# Nanobody contacts with a bacterial DUF4256 protein

The target is a bacterial DUF4256 domain-containing protein, possibly a single domain of it.

Target sequence: MEITGGEPDVVGHDKEKGEYIFYDRSAESPKGRRSVCYDREGLESRKKHKPENDAIDMATAMGIELLTEEQYRALQKLENFDMKTSSWVQTPSDIRELGGALFCDCRFGHVFVYHNGAESYYAARGFRGSLRV

Starting nanobody, numbered sequentially along the chain: QVQLQESGGGLVQAGGSLRLSCAASGSISNIQLMGWYRQAPGKQRELVAAITNDGSAIYANSVKGRFTISRDNAANTVYLQMNSLKPEDTAVYYCNVDRFSGSSENQEYWGQGTQVTVSS

Predicted complex (target, then binder):
């Protein structure tokens, strides 16, 4: 089990699948999980200044899934995080097929959902995930 | 407008169990997040548990392992099974739902509250 984060993870349960869910509750994503494009296709579409990796491939290698917007908002109800960083979230296919991807943060005490091109990356943008066991 | 009807509160001895229910009605399309908060006298309202449309649940540390949240999407109803109750669980419990759609405004709705009293 590969759990990454600072504080003990919140344990959830998916009754229909009989699974427990561990969430990343770290206050801010570490530097090793930031400065990434959304996915491999986004990364490969860049002609210059390619980052070394993308959020989906890294999450897959860690054995986690990106949070959905619903999961992200639920987790923010427990404790505010991403007050300095931001996190890619699972992007609906209709948005992704048009070249976009979604990310979230918490500013001014409010959760925001934003969009950008899946190929974009910034030093403060990383990802968060959940682990099902 | 969404209306929330809570039930299941009451008085119970420590170690006992209660099951809260909250049914949502009215303009109920796009309810994505349902949950329970509680407020003890003199304290701030705090999240107890929340559950997403696909069944993913989040719990406050103080209730983890003792409480189970679930929902019936067809009935737009959320439940809180509270086991191994302690006097510190005494509070008014509020049902909470969020409606949100992409970039639209979030709409948050609250129930009237149901009293849970746990005697020692």
């Amino acid at each position: 089990m590969e759990i990454t984060g600072g504080e003990p993870d919140v344990v959830g349960h998916d009754k229909e699948k009989g699974e427990y869910i561990f969430y990343d509750r770290s206050a801010e994503s570490p530097k090793g999980r930031r400065s990434v494009c959304y996915d491999r296709e986004g990364l490969e579409s860049r002609k210059k200044h390619k980052p070394e990796n993308d959020a989906i491939d890294m999450a897959t290698a860690m054995g986690i899934e990106l949070l959905t917007e619903e999961q992200y908002r639920a987790l923010q109800k427990l404790e505010n995080f991403d007050m300095k960083t931001s996190s890619w979230v699972q992007t609906p296919s209709d948005i992704r097929e048009l070249g976009g991807a979604l990310f979230c943060d918490c500013r001014f005490g409010h959760v925001f959902v934003y969009h950008n091109g899946a190929e974009s990356y910034y030093a403060a943008r990383g990802f968060r995930g959940s682990l099902r066991v | 407008q969404v209306q929330l009807q809570e039930s299941g509160g009451g008085l119970v001895q420590a170690g006992g169990s209660l099951r809260l229910s909250c049914a949502a009605s009215g303009s109920i399309s796009n309810i994505q997040l349902m949950g329970w908060y509680r407020q003890a006298p003199g304290k701030q309202r705090e999240l107890v548990a929340a559950i997403t449309n696909d069944g993913s649940a989040i719990y406050a540390n103080s209730v983890k392992g003792r409480f189970t949240i679930s929902r019936d999407n067809a009935a737009n109803t959320v439940y809180l099974q509270m086991n191994s109750l302690k006097p510190e669980d005494t509070a008014v419990y509020y049902c909470n739902v969020d409606r949100f759609s992409g970039s639209s405004e979030n709409q948050e709705y609250w129930g009237q509250g149901t009293q849970v009293t746990v005697s020692s």

Every structure and every effect on binding described here is a computational prediction, and none has been measured.

## The target helix and its neighbouring strands

The first round pairs Leu33Ala in CDR1 with Phe100Leu in CDR3, and the predicted consequence for complex formation is a loss. In the starting design, Leu33 rests against the target's helical residues Arg73, Ala74 and Lys77, while Phe100 covers target Glu69, Glu70 and Arg73. The variant cannot be placed reliably, but two smaller side chains plausibly cover less of this helix. The starting design remains the template, the best design so far, on which the next round builds.

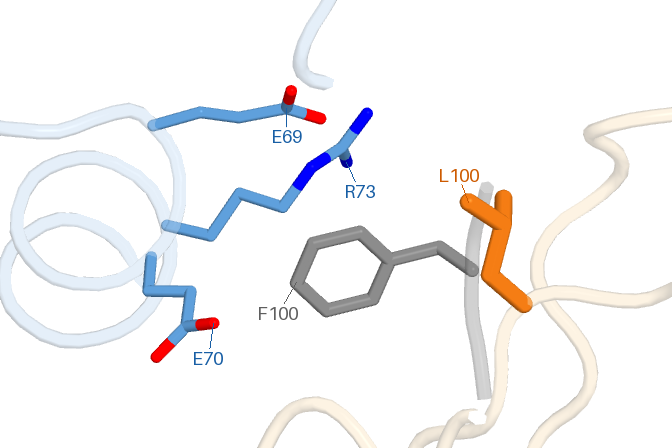
Phe100Leu, laid onto the earlier pose beside target Glu69, Glu70 and Arg73, with the old side chain gray, the new one orange and target residues blue. The close-ups each come from a single predicted structure, whose polar contacts are dashed; the text follows the consensus of the predictions, so the two can differ.

The computed effect of Ala57Thr and Ile58Lys, both in CDR2, is negative. Ala57 only grazes the target strands around Gly12 and His13, whereas Ile58 lies against target Tyr23 and Ala74. No dependable complex emerges. A charged lysine may suit this largely nonpolar site poorly, although the replacements are not tested separately. Neither is kept.

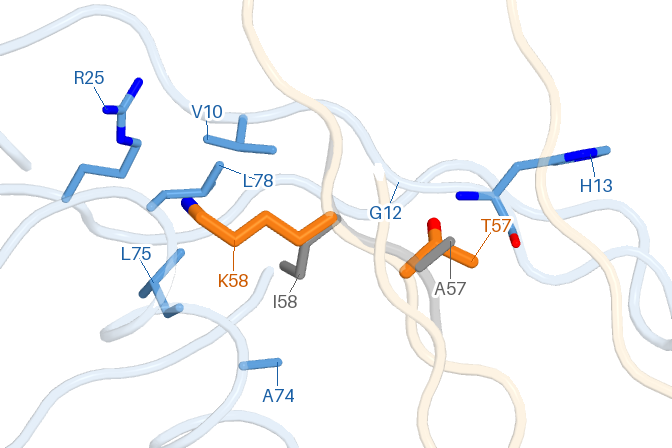
Ile58Lys and Ala57Thr, superimposed on the earlier pose near target Gly12, His13, Ala74 and Leu75.

In predicted affinity, the variant carrying Gln32Arg, Asn53Ser and Ser104Arg comes out ahead of the template. Arg32 preserves the glutamine's contact with target Glu70 and adds a salt bridge. Ser53 retains a backbone hydrogen bond to the same glutamate and adds another through its hydroxyl. In CDR3, Arg104 merely brushes target Arg73 and Val113, where the serine had no lasting partner. The binder's Ala57 also gains a backbone hydrogen bond with target His13, and Ile58 reaches target Leu75. Better pairing with Glu70 may contribute, but the credit cannot be divided. All three replacements enter the template.

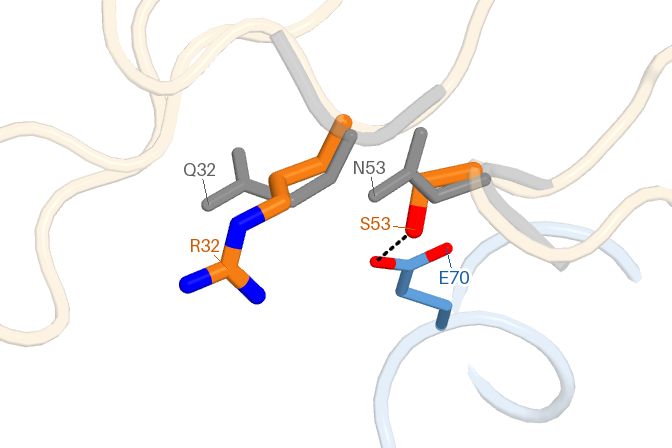
Gln32Arg and Asn53Ser beside target Glu70.

Ser56Arg, in CDR2, brings a large predicted loss in complex formation. The serine hydrogen-bonds to target Gln71 and Arg132, whereas the arginine variant has no trustworthy placement. A long side chain probably crowds a site suited to a small hydroxyl, and its charge could be repelled by Arg132. Ser56 stays.

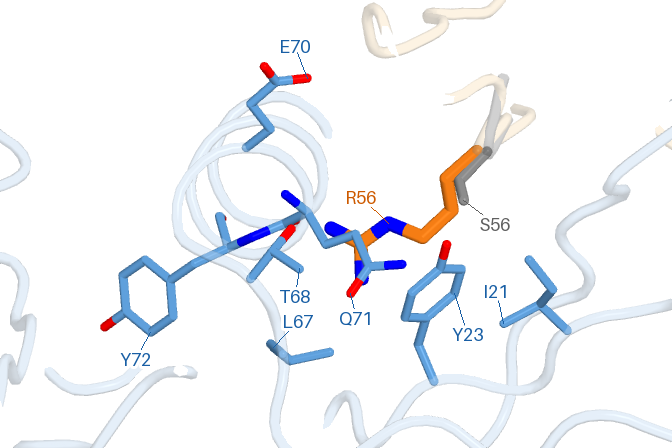
Ser56Arg, laid onto the earlier pose among target Ile21, Tyr23, Glu70 and Gln71.

The modelled effect of Arg32His on binding is neutral. Histidine still leans on target Glu70 but forms no salt bridge, and the backbone bond between binder Ala57 and target His13 lapses. The salt bridge therefore seems dispensable, perhaps because water competes for both charges. The template keeps Arg32.

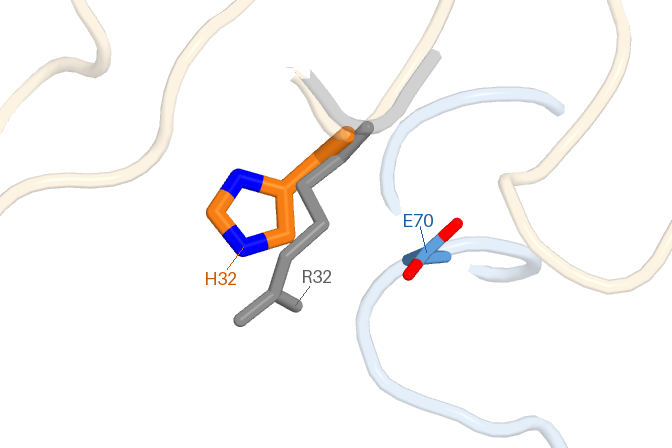
Arg32His beside target Glu70.

With Ala57Asp, computed affinity comes out ahead. Alanine meets target His13 through a bond between backbones; aspartate settles against target Gly12 and His13 and hydrogen-bonds to the latter's backbone. A short carboxylate is well suited to accepting a bond from an exposed strand edge, which may explain the gain even as the salt bridge from binder Arg32 disappears. Asp57 is carried forward.

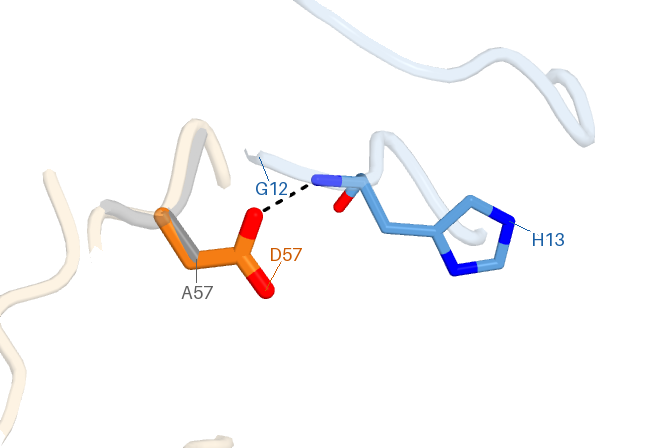
Ala57Asp against target Gly12 and His13.

For Leu33Ala with Asp57Glu, the predicted consequence is a large loss. Leu33 spans target Glu70, Arg73, Ala74 and Lys77, and Asp57 holds the strand at target His13. Although the new complex is too uncertain to inspect, alanine would leave the helix less covered, and the longer glutamate might overshoot the strand. Either could be responsible, and both are discarded.

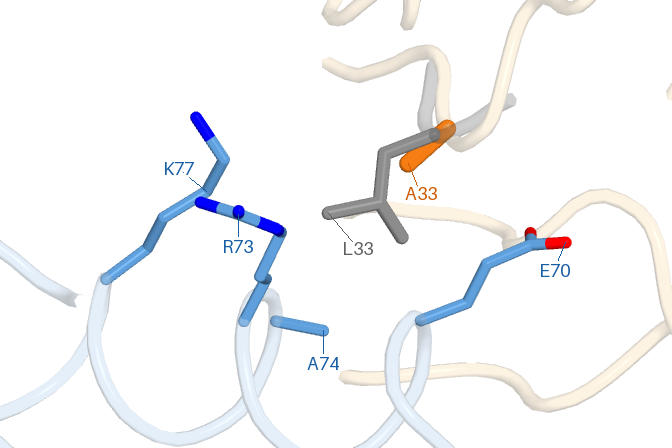
Leu33Ala, superimposed on the earlier pose facing target Glu70, Arg73, Ala74 and Lys77.

The effect of Leu33Ile on predicted binding is positive. Isoleucine touches the same target residues as leucine, namely Glu70, Arg73, Ala74 and Lys77. Around it, binder Arg32 recovers its salt bridge and Phe100 regains target Glu69, although binder Asp54 approaches the similarly charged Glu70. Branching closer to the backbone may seat the loop better on the helix while preserving nonpolar bulk. Ile33 joins the template.

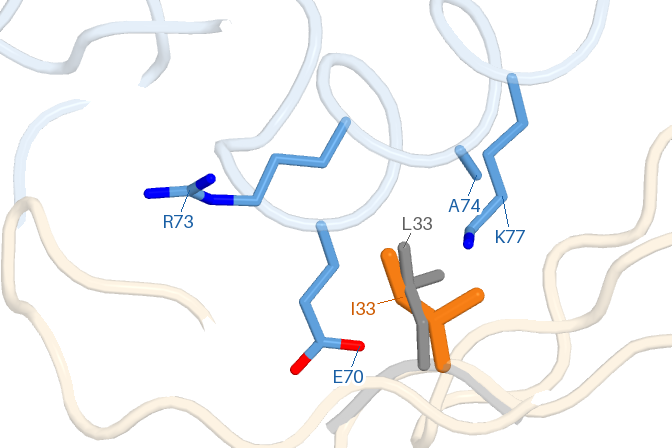
Leu33Ile against target Glu70, Arg73, Ala74 and Lys77.

## The strand edge and the charged end of the helix

The variant combining Arg32Glu, Asp57Thr and Ile58Val comes out far behind in computed affinity, and its position on the target is unresolved. Glu32 would face target Glu70 with a matching charge, and Thr57 lacks the carboxylate that binds the target strand. Val58 offers less bulk to target Val10, Tyr23, Ala74 and Leu75, all of which isoleucine contacts. These liabilities are inferred and cannot be separated. The template is unchanged.

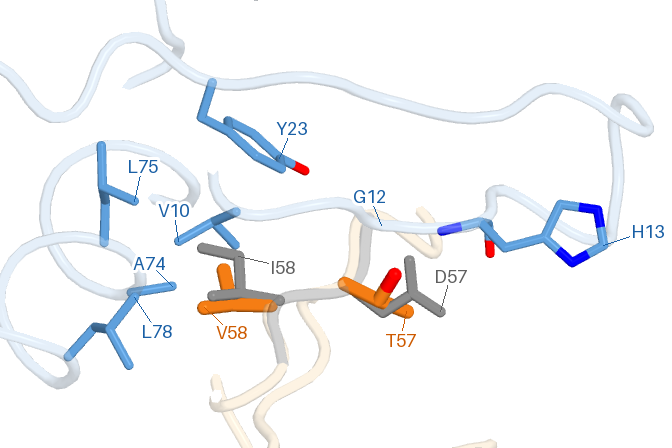
Ile58Val and Asp57Thr, laid onto the earlier pose near target Val10, His13, Tyr23, Ala74 and Leu75.

Asp57Ala together with Tyr59Trp yields a predicted loss. Alanine gives up the hydrogen bonds to target His13 and Tyr23 and only skims the strand. Tryptophan extends the tyrosine's contact with target Gly12 to Val10 and Val11, but binder Ser56 and Ile58 lose contact area with target Gln71 and Leu75, and framework Lys64 loses its bond to target Asp9. The larger ring apparently does not compensate, and neither replacement is retained.

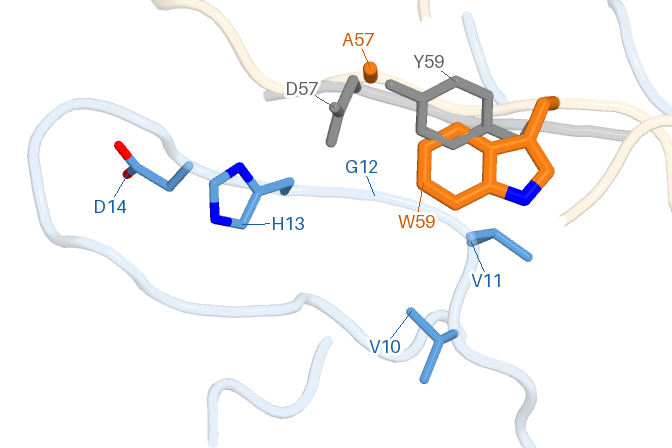
Tyr59Trp and Asp57Ala along target Val10 to Asp14.

The computed effect of Asp98Tyr and Arg104Ile, both in CDR3, is strongly negative. The salt bridge from Asp98 to target Lys77 gives way to simple contact with the tyrosine. Binder Asn96 also loses its hydrogen bond to that lysine, and Ile33 slips off target Glu70. Since position 104 has no persistent partner before or after, disrupted pairing with Lys77 is the likelier cause, though it is not isolated. The template stands.

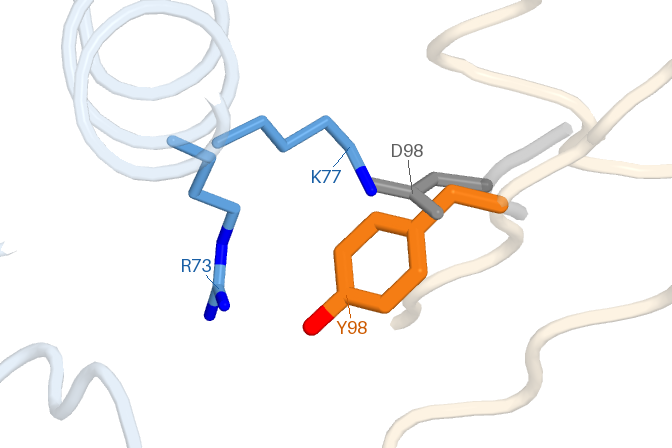
Asp98Tyr beside target Arg73 and Lys77.

With Ser56Glu, Asp57His and Tyr59Phe, predicted affinity falls far behind the template's. Glu56 forms a salt bridge with target Arg132 but abandons the serine's bond to target Gln71, which binder Thr52 also releases. His57 still binds target His13 but no longer holds Gly12 or Tyr23. Phe59 trades contact with target Gly12 for a backbone bond to Val11, and framework Tyr37 meets target Lys77. The new interactions seem to come at the cost of the overall CDR2 fit, and the variant is set aside.

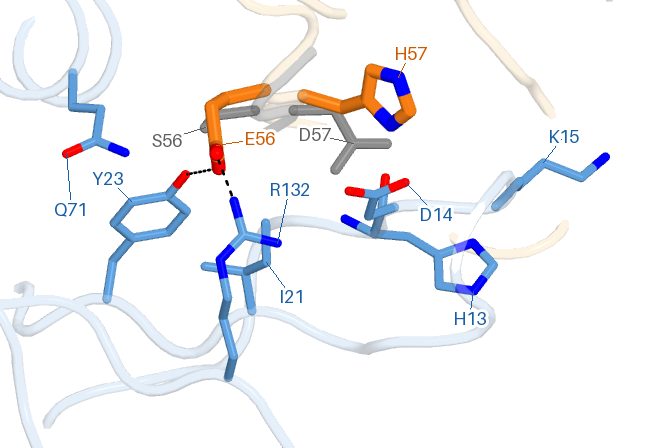
Asp57His and Ser56Glu near target His13, Tyr23, Gln71 and Arg132.

For Thr52Leu in CDR2 with Phe100Arg in CDR3, the modelled consequence is a gain. Leucine keeps the threonine's contacts with target Glu70 and Gln71 and extends to Ala74. Arginine exchanges the phenylalanine's broad contact for a salt bridge with target Glu69, despite the nearby positive charge of target Arg73. Binder Ser56 moves from target Gln71 to Asp14, binder Asp54 exchanges one acidic neighbour for another, and Tyr37 rests on target Lys77. Fuller nonpolar coverage and charge pairing may each help. Both replacements pass into the template.

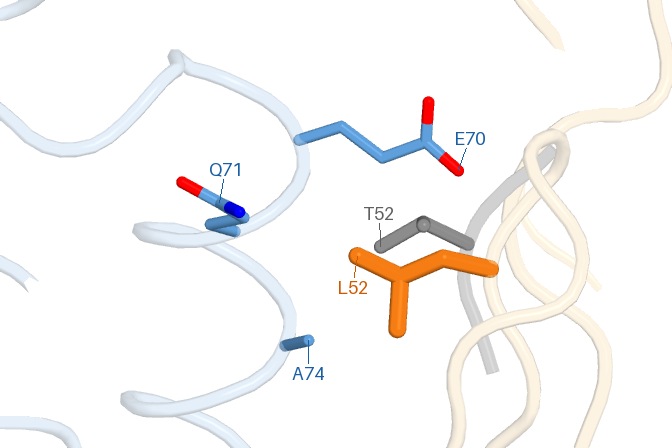
Thr52Leu against target Glu70, Gln71 and Ala74.

## The periphery and the CDR2 turn

The effect of Tyr59Glu and Gln107Glu on predicted binding is positive. Position 59 only glances off target Leu78 before the replacement, and off Val11 and Leu78 afterwards. Position 107, in CDR3, stays clear of the target, and binder Asp57 loses one hydrogen bond to the backbone of target His13. The contacts do not explain the gain. Both glutamates are carried forward.

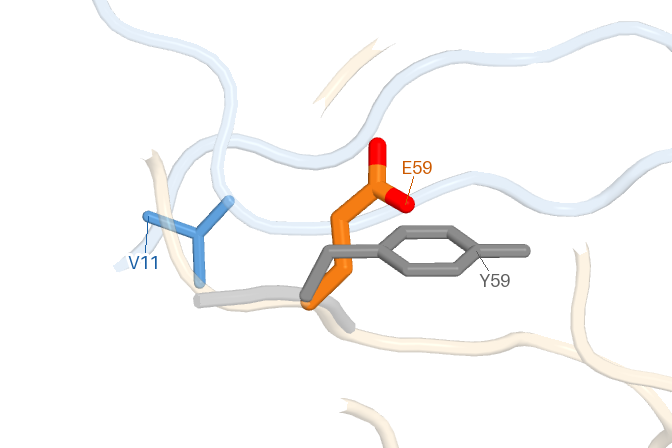
Tyr59Glu near target Val11.

The Arg104Leu variant comes out even in computed affinity. Arg104, which in this template forms a salt bridge with target Glu69, gives way to a leucine resting on target Leu102, while binder Arg100 no longer lies close to target Arg73. The position appears to tolerate either a charged or a nonpolar contact. Arg104 remains.

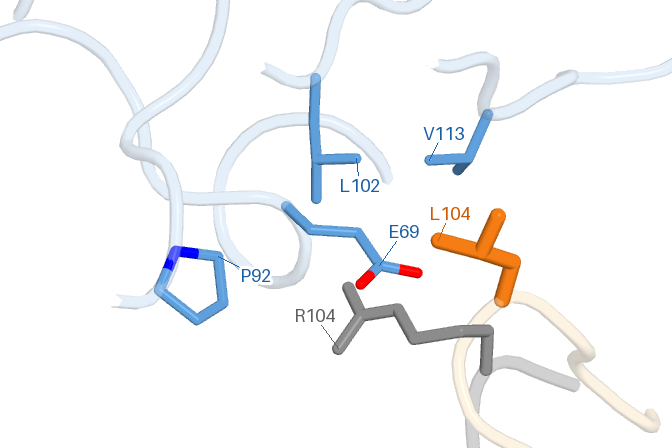
Arg104Leu among target Glu69, Pro92, Leu102 and Val113.

Leu52Thr combined with Ser56Glu gives a predicted loss. Threonine keeps target Glu70 but relinquishes Gln71 and Ala74. Glu56 touches target Ile21, hydrogen-bonds to Gln71 and pairs with Arg132, yet it brings negative charge beside target Asp14, and binder Asp54 loses its own bridge to Arg132. The salt bridge thus appears merely to change hands. Renewed contacts from binder Asp57 and Ile58 to target His13 and Leu75 do not make up the difference, and the template is kept.

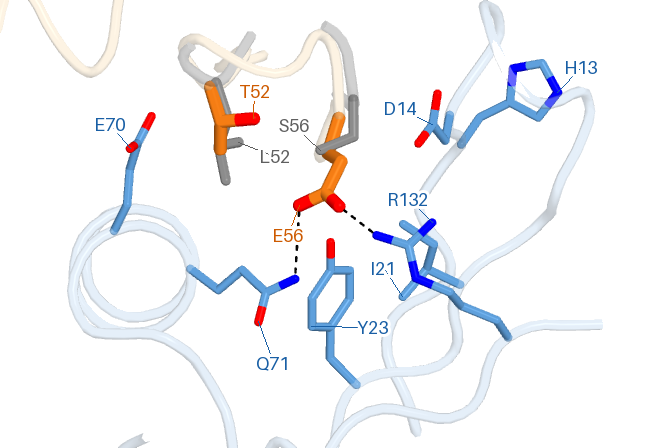
Ser56Glu and Leu52Thr near target Asp14, Ile21, Glu70, Gln71 and Arg132.

The modelled effect of Asp54Leu and Asp57Asn on binding is negative. Leu54 forfeits the salt bridge with target Arg132 and makes only slight contact with target Glu16 and Glu70. Asn57 preserves the aspartate's contacts with target His13 and adds a hydrogen bond, while binder Ile58 reaches target Leu75. The missing salt bridge is the more evident explanation, although removing the charge at position 57 may also matter. Neither replacement is adopted.

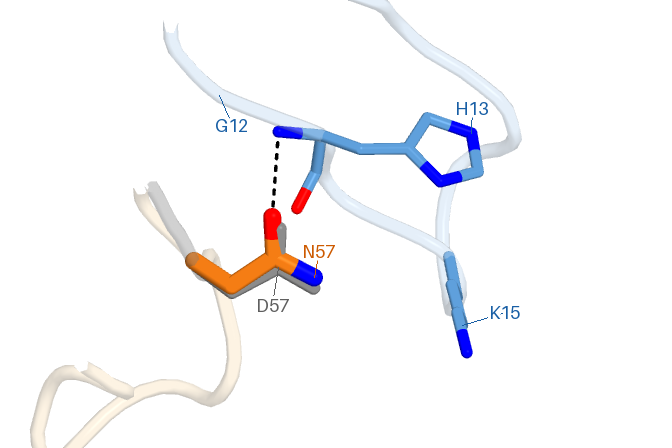
Asp57Asn beside target Gly12, His13 and Lys15.

## The complex as a whole

The best design overall is the template formed in the fourteenth round. It carries Gln32Arg, Leu33Ile, Thr52Leu, Asn53Ser, Ala57Asp, Tyr59Glu, Phe100Arg, Ser104Arg and Gln107Glu. Its interface is modelled with confidence, and it is predicted to bind far better than the starting nanobody.

Final sequence: QVQLQESGGGLVQAGGSLRLSCAASGSISNIRIMGWYRQAPGKQRELVAAILSDGSDIEANSVKGRFTISRDNAANTVYLQMNSLKPEDTAVYYCNVDRRSGSRENEEYWGQGTQVTVSS

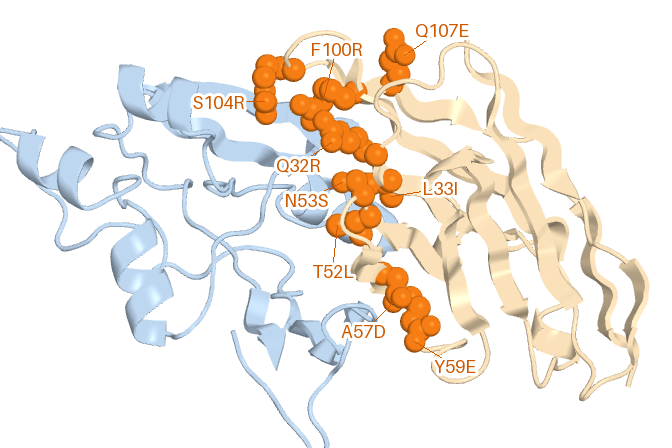
The final complex, with the target pale blue, the binder pale orange and side chains that differ from the start shown as orange spheres.

The predictions favor a binder that covers the target helix from Glu70 to Leu78 with substantial aliphatic side chains, here Ile33, Leu52, Ile58 and framework Leu47. Complementary polar groups surround this patch. Binder Asp98, Glu108 and Asn96 engage target Lys77, Ser53 binds target Glu70, Asp54 pairs with target Arg132, and Arg100 pairs with target Glu69. At the target's strand edge, they favor a small serine at binder position 56 and an aspartate at 57, next to His13. Positions 32 and 104 are more permissive, accepting histidine and leucine respectively.

The clearest thing to avoid is arginine at binder position 56, the one replacement predicted to be harmful on its own. Combined replacements also argue, less directly, against glutamate there or at 32, against shrinking the side chains at 33, 52 and 58, against lysine at 58, and against removing the aspartates at 54, 57 and 98.